Researcher: The target is a site-specific DNA-methyltransferase (adenine-specific) from Capnocytophaga.

Target sequence: MKNHTTSPLPFQGQKRKFVKHFKEALKHFPANATYIDLFGGSGLLSHTVKTTHPNARVIWNDYDDFAHRLALIPTTNEIIAQLRPIVANHPKGTRINEVKPTILEVLRQYPPEALDYITLSANLLFSGKYATSLEALAKDGFYAKVSQTPYNADGYLAGVERRQTDYRKLIAEFEYTPNTVFILDPPYLSTDISSYRGAQDWKLKDYLHIVKALNTMPRYIYFGSNKGQLLDLFDFLANEYNLPSPFNNTTRVTVSTSVNYSSSYEDLMIYKY

Starting minibinder sequence: GPMTDDQEDAATVMRLLVALIRDRSVSVPVRRLSLRLLKRLADEFADDINDGGMAEVFALARPFLADDYRVPPR

Computed backbone of the complex, before any changes:
Amino acid sequence: MKNHTTSPLPFQGQKRKFVKHFKEALKHFPANATYIDLFGGSGLLSHTVKTTHPNARVIWNDYDDFAHRLALIPTTNEIIAQLRPIVANHPKGTRINEVKPTILEVLRQYPPEALDYITLSANLLFSGKYATSLEALAKDGFYAKVSQTPYNADGYLAGVERRQTDYRKLIAEFEYTPNTVFILDPPYLSTDISSYRGAQDWKLKDYLHIVKALNTMPRYIYFGSNKGQLLDLFDFLANEYNLPSPFNNTTRVTVSTSVNYSSSYEDLMIYKY
Amino acid sequence: GPMTDDQEDAATVMRLLVALIRDRSVSVPVRRLSLRLLKRLADEFADDINDGGMAEVFALARPFLADDYRVPPR
Repeated sequence: MKNHTTSPLPFQGQKRKFVKHFKEALKHFPANATYIDLFGGSGLLSHTVKTTHPNARVIWNDYDDFAHRLALIPTTNEIIAQLRPIVANHPKGTRINEVKPTILEVLRQYPPEALDYITLSANLLFSGKYATSLEALAKDGFYAKVSQTPYNADGYLAGVERRQTDYRKLIAEFEYTPNTVFILDPPYLSTDISSYRGAQDWKLKDYLHIVKALNTMPRYIYFGSNKGQLLDLFDFLANEYNLPSPFNNTTRVTVSTSVNYSSSYEDLMIYKY
Repeated sequence: GPMTDDQEDAATVMRLLVALIRDRSVSVPVRRLSLRLLKRLADEFADDINDGGMAEVFALARPFLADDYRVPPR
């Protein structure tokens, strides 16, 4: 299995900045455990577990069906191969709106469900912009960013079991299974004043459910943010009121993340072995 | 009827937050954080205000949910 430090396809919110720290944390966990990646996303954490612990059982919960995007790689590569000659006379990264109608006509030859709009956005739109439909893609300016090499995910999740279910059902399935490690990378909790971009659906009640679940897990690796100060409150309650907390007796790794030039927040990896 | 699991968890946390807000021995920053979280959780469960046990919790929280309520300085 090749060692990927990033997803083989563009993916918003992947934990690439944590991969080294995650590999170090995995050394404290059993090599033959069952690892359950509850919010699996692009599968990068599941891939990293399987490459670090080849004899582990690894379950990737692909709730949002990233597997479909992996299955589309041959079609995506076919499209990108057609786009290369269309953009060949444009310097890399420059605006290419004069060929935009030609590019859109290529895309219109495919049924909508055959298009990986996220990967196409990475090849055509300004950095960080992602469209989720052809209509949305057509509204933005196009740039000469078409990949010069085909996408390849061969072996990326080899030996990893896939699920596609509510994370709570998966917790219930394994809650009494010995030698189990839960990996939790839920969507970001929005702040009191403003939401973090791209992760609006989760509320405080959803994080309370996560915190309650963590209290039942003897081994876990949890990814979160301290921007909402929820971790500070639980630390206060544990230290001053002697109340139980899933974050007691854990190891914490902090990485600063910039939202834009003038703002940042801390991303956290918290684990209990 | 009985509360859902989400409602029970919310009610438990809301009672704790109210207790923190009312406790003058708790620091002003923690009481202000507790108020912020109470308001957010109350907003998320606003449609449940008349459900059995939620009604009791909302009655307890109501003095602190007023738009003009502020945590007193020490």

Modeller: All structures and outcomes here are computed predictions, assessed at the binding interface, rather than measurements.

Researcher: What happens on changing leucine 20 to isoleucine, in the binder's first helix?

Modeller: It is predicted to be neutral, so the start remains the running best. Leu20 rests against the target's Leu237 and Tyr241, whereas Ile20 meets Phe236 and Tyr241. The binder's Asp23 also loses its hydrogen bond to that tyrosine. One hydrophobic arrangement seems about as suitable as the other.

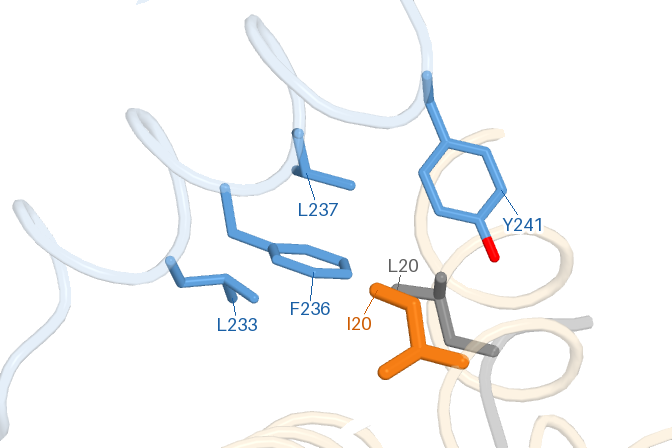
Leucine 20 to isoleucine, with the old side chain gray, the new one orange, and target Leu233, Phe236, Leu237 and Tyr241 blue. These views use one predicted model apiece and draw its polar contacts as dashes; the description keeps to bonds found in a majority of the models.

Researcher: What about arginine 40 to proline with glutamate 44 to isoleucine, both in the second helix?

Modeller: That candidate comes out behind in the prediction and is dropped. Arg40 forms a salt bridge with target Asp192 and a hydrogen bond to the Ser190 backbone, while the binder's Glu44 hydrogen-bonds to the backbone of target Leu204 and Lys205. Neither new side chain can make such bonds, and proline may disrupt the helix. The new complex cannot be modelled reliably, and the two effects cannot be separated.

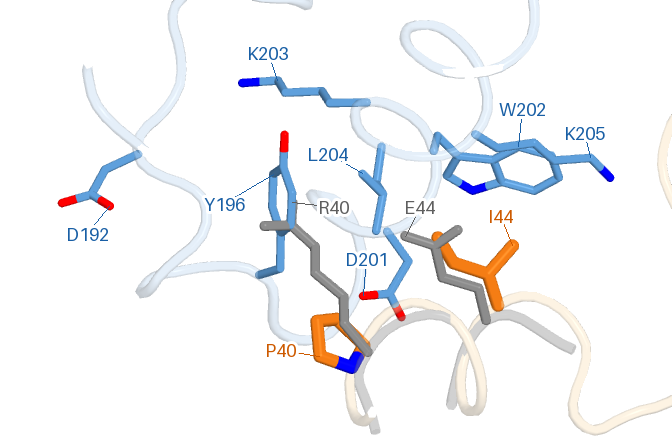
Arginine 40 to proline and glutamate 44 to isoleucine, with target residues including Asp192, Lys203, Leu204 and Lys205.

Researcher: And valine 30 to lysine in the second helix, with leucine 65 to valine in the third?

Modeller: The calculation disfavors the pair, so neither is kept. Val30 lies against target Phe236, while the binder's Leu65 has no consistent partner on the target. A charge beside that aromatic ring may be costly, or the other substitution may disturb the fold, but the binder's placement is too uncertain to tell.

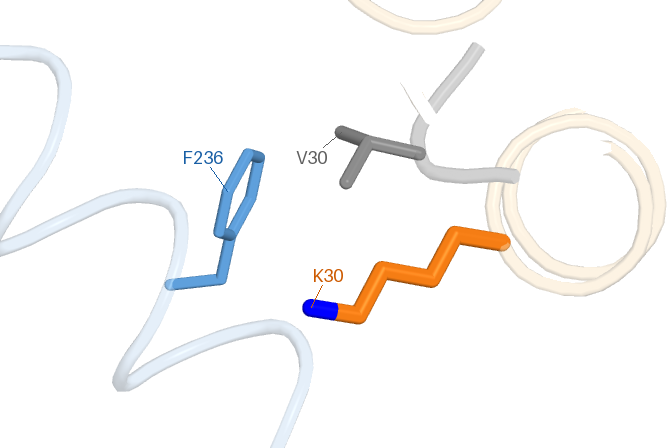
Valine 30 to lysine, beside target Phe236.

Researcher: How does glutamate 44 to glutamine fare alone?

Modeller: It is predicted to bind worse, and the start stays in place. Glutamine is similar in size but uncharged, so glutamate's carboxylate may better suit the backbone NH groups of target Leu204 and Lys205. That is an inference, since this candidate has no dependable bound structure.

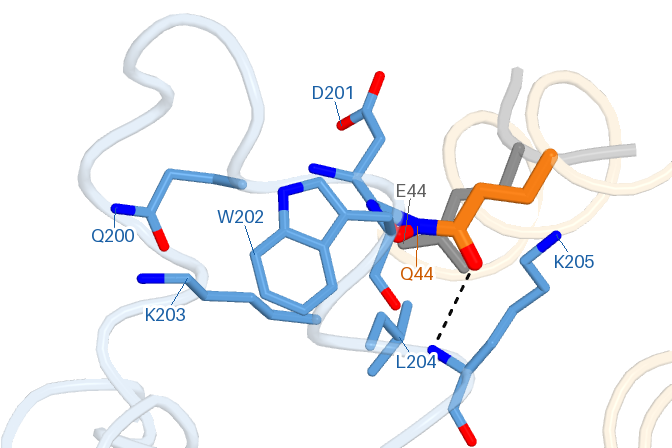
Glutamate 44 to glutamine, with the target stretch from Gln200 to Lys205.

Researcher: What does valine 30 to leucine do?

Modeller: The predicted effect is positive, and this becomes the running best. Leu30 keeps valine's contact with target Phe236 and also reaches Leu233, suggesting that the longer side chain covers this hydrophobic helix face more fully. Elsewhere, the binder's Arg40 gains a hydrogen bond to the backbone of target Trp202.

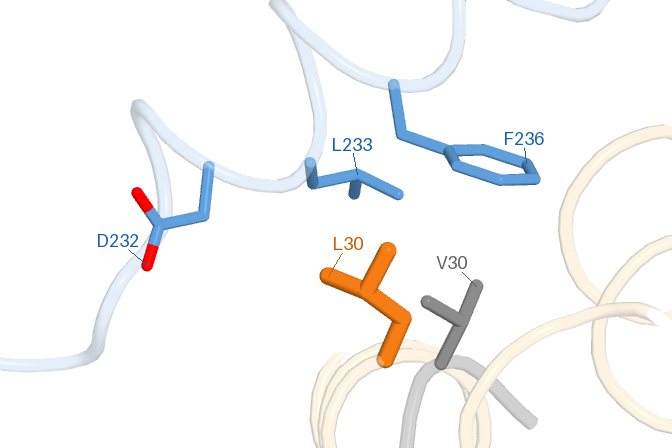
Valine 30 to leucine, near target Asp232, Leu233 and Phe236.

Researcher: And from there, leucine 30 to methionine?

Modeller: The two come out about level in the prediction, so Leu30 stays. Methionine, also long and nonpolar, touches the same target residues, Leu233 and Phe236. The binder's Arg36 gains a hydrogen bond to target Gln229, while its Asp6, Leu16 and Arg40 lose their links to target His209, Leu243 and Trp202, respectively.

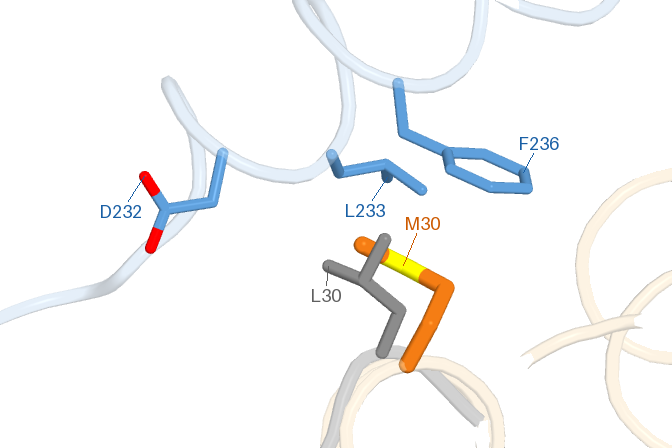
Leucine 30 to methionine, near target Asp232, Leu233 and Phe236.

Researcher: What about aspartate 9 to proline with leucine 20 to valine, both in the first helix?

Modeller: This candidate comes out far ahead in the prediction, and both substitutions are carried forward. Pro9 still touches target Lys212, but the salt bridge that Asp9 made to it now comes from the binder's Glu8. Val20 keeps target Phe236 and Tyr241 and gives up Leu237. The binder's Asp6 gains a salt bridge to target Arg168 and its Ala19 meets target Tyr241, though its Arg40 loses the bond to target Trp202. The helix may settle differently against the target, but neither substitution can be credited alone.

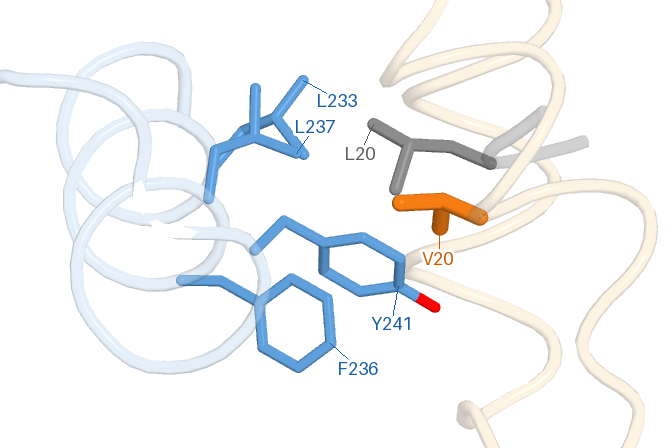
Leucine 20 to valine, with target Leu233, Phe236, Leu237 and Tyr241.

Researcher: In the same helix, what comes of leucine 16 to alanine?

Modeller: It is predicted to be strongly deleterious, so leucine is retained. Leu16 nestles against target Tyr241 and Leu243, whereas Ala16 only grazes Leu237 and Leu243. A methyl group is probably too small to fill that hydrophobic space.

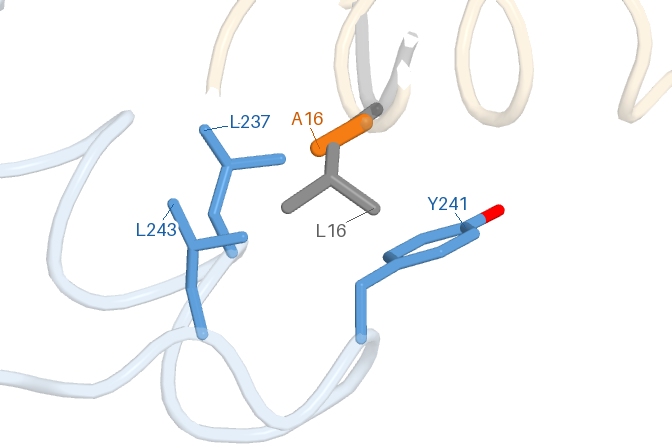
Leucine 16 to alanine, with target Leu237, Tyr241 and Leu243.

Researcher: And glutamate 8 to lysine, near that helix's beginning?

Modeller: The predicted effect is negative, and Glu8 stays. Its salt bridge with target Lys212 disappears, and Lys8 finds no lasting contact in exchange. Placing a positive charge near another lysine plausibly turns attraction into repulsion.

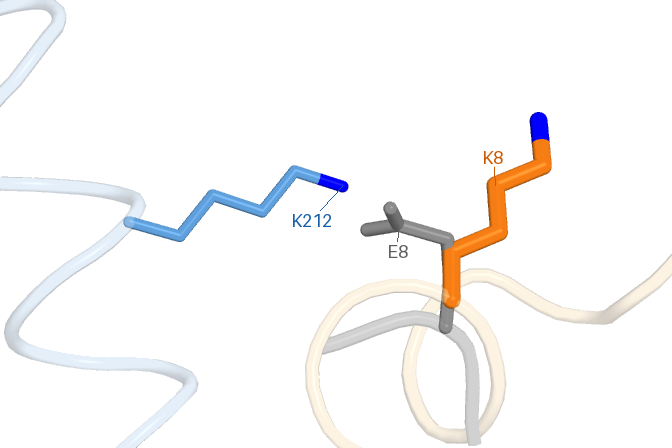
Glutamate 8 to lysine, with target Lys212.

Researcher: How about phenylalanine 45 to histidine, in the second helix?

Modeller: The calculation shows no real preference, leaving the running best unchanged. Either ring lies against target Lys205, which may be all this position needs. In the binder's first helix, Asp6 and Glu8 lose their salt bridges, while the Gln7 backbone hydrogen-bonds to target Lys212, Glu8 hydrogen-bonds to target His209, and Pro9 meets target Leu208. These shifts may roughly cancel.

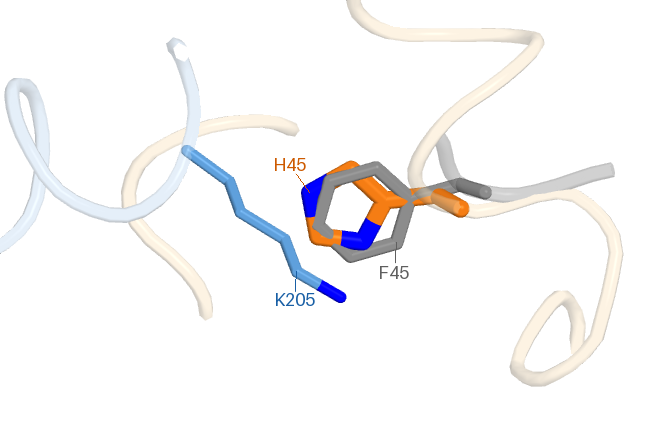
Phenylalanine 45 to histidine, beside target Lys205.

Researcher: What is the effect of leucine 41 to glutamine, also in the second helix?

Modeller: The candidate is predicted to bind far worse and is set aside. Leu41 sits against target Leu204 and Leu208, where a polar amide would probably shed water without finding hydrogen-bond partners. The prediction gives no trustworthy position for Gln41, so this reasoning rests on leucine's contacts.

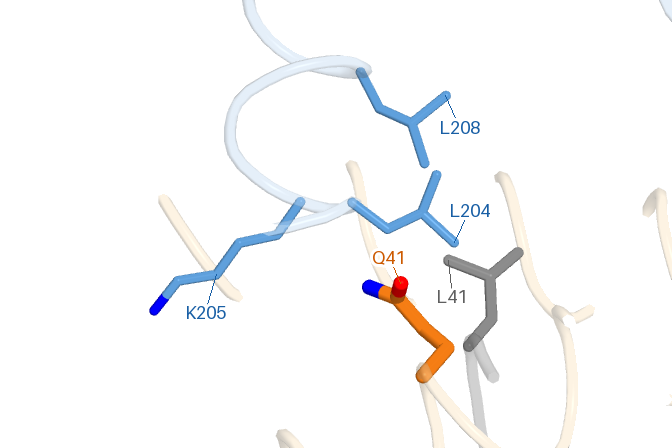
Leucine 41 to glutamine, with target Leu204, Lys205 and Leu208.

Researcher: And leucine 41 to arginine?

Modeller: That is heavily disfavored by the calculation too, so Leu41 remains. Again the bound arrangement is unresolved. Arginine would bring a bulky, charged group to the same target leucines, close to Lys205. Both results suggest that this site needs a nonpolar side chain.

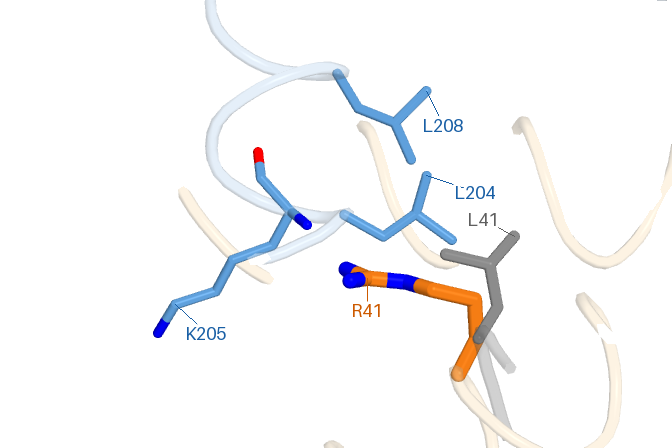
Leucine 41 to arginine, with target Leu204, Lys205 and Leu208.

Researcher: One helical turn earlier, what about leucine 37 to valine?

Modeller: It is predicted to be beneficial and joins the running best. Leu37 contacts target Leu204, Leu230 and Leu233; Val37 keeps only Leu233 of these and picks up Ile193 in a target loop. The binder's Leu17 now reaches target Leu233 as well. The smaller side chain may let the neighboring surfaces fit together more closely.

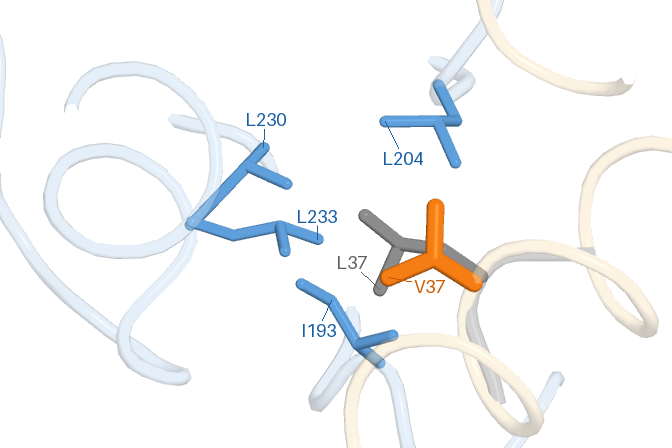
Leucine 37 to valine, among target Ile193, Leu204, Leu230 and Leu233.

Researcher: What happens with leucine 16 to proline plus valine 37 to methionine?

Modeller: The pair falls behind in the prediction and is not kept. Pro16 holds on to target Tyr241 but loses Leu243. Met37 trades target Ile193 for Leu204 and Leu230, resembling the earlier leucine, and the binder's Pro9 gains target Leu208. A mid-helix proline, renewed bulk at position 37, or both could be responsible.

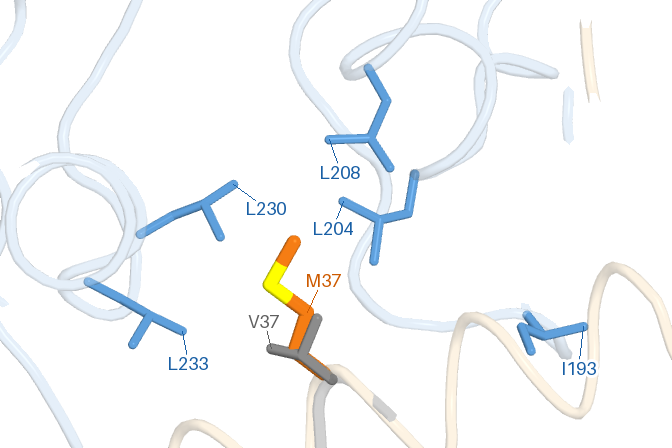
Valine 37 to methionine, among target Ile193, Leu204, Leu208, Leu230 and Leu233.

Researcher: And aspartate 5 to proline, in the loop before the first helix?

Modeller: The predicted effect is neutral, so Asp5 stays. Aspartate only brushes target His209 and Lys212, and proline just skims Lys212, so there seems little to gain or lose.

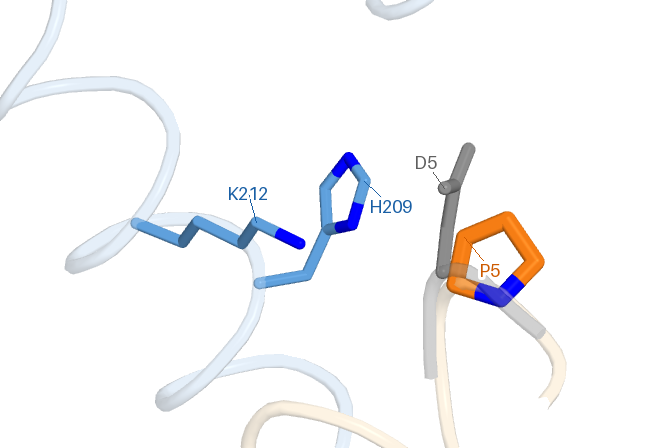
Aspartate 5 to proline, near target His209 and Lys212.

Researcher: Which candidate is best overall?

Modeller: The one combining aspartate 9 to proline, leucine 20 to valine, valine 30 to leucine and leucine 37 to valine. It is predicted to bind far better than the start, with a confidently modelled interface.

Its sequence: GPMTDDQEPAATVMRLLVAVIRDRSVSVPLRRLSLRVLKRLADEFADDINDGGMAEVFALARPFLADDYRVPPR

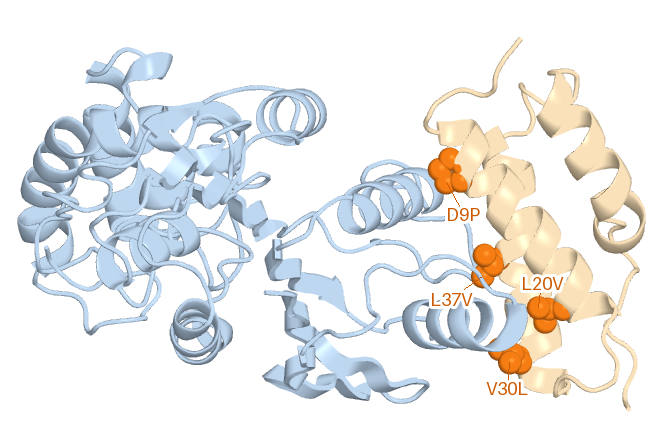
The whole final complex, with the target pale blue, the binder pale orange, and side chains that differ from the start as orange spheres.

Researcher: So what does this target want from a binder?

Modeller: The predictions favor two helices presenting nonpolar side chains to the target's Leu204, Leu208, Leu233, Phe236, Tyr241 and Leu243. The binder's Leu16 and Leu41 are the clearest anchors. Size preferences vary by site: leucine or methionine suits binder position 30, while valine is favored over leucine at 37. Position 20 accepts leucine or isoleucine, and valine there is favored together with Pro9. Position 45 takes either phenylalanine or histidine.

Around that core, the predictions favor acidic binder residues: Glu8 for target Lys212, and Glu44 for the backbone of target Leu204 and Lys205. They argue against shrinking binder position 16 to alanine, putting polar or charged groups at 41, reversing the charge at 8 or removing it at 44. Proline at 16 or 40, lysine at 30 and methionine at 37 also call for caution, although each is disfavored only as part of a pair.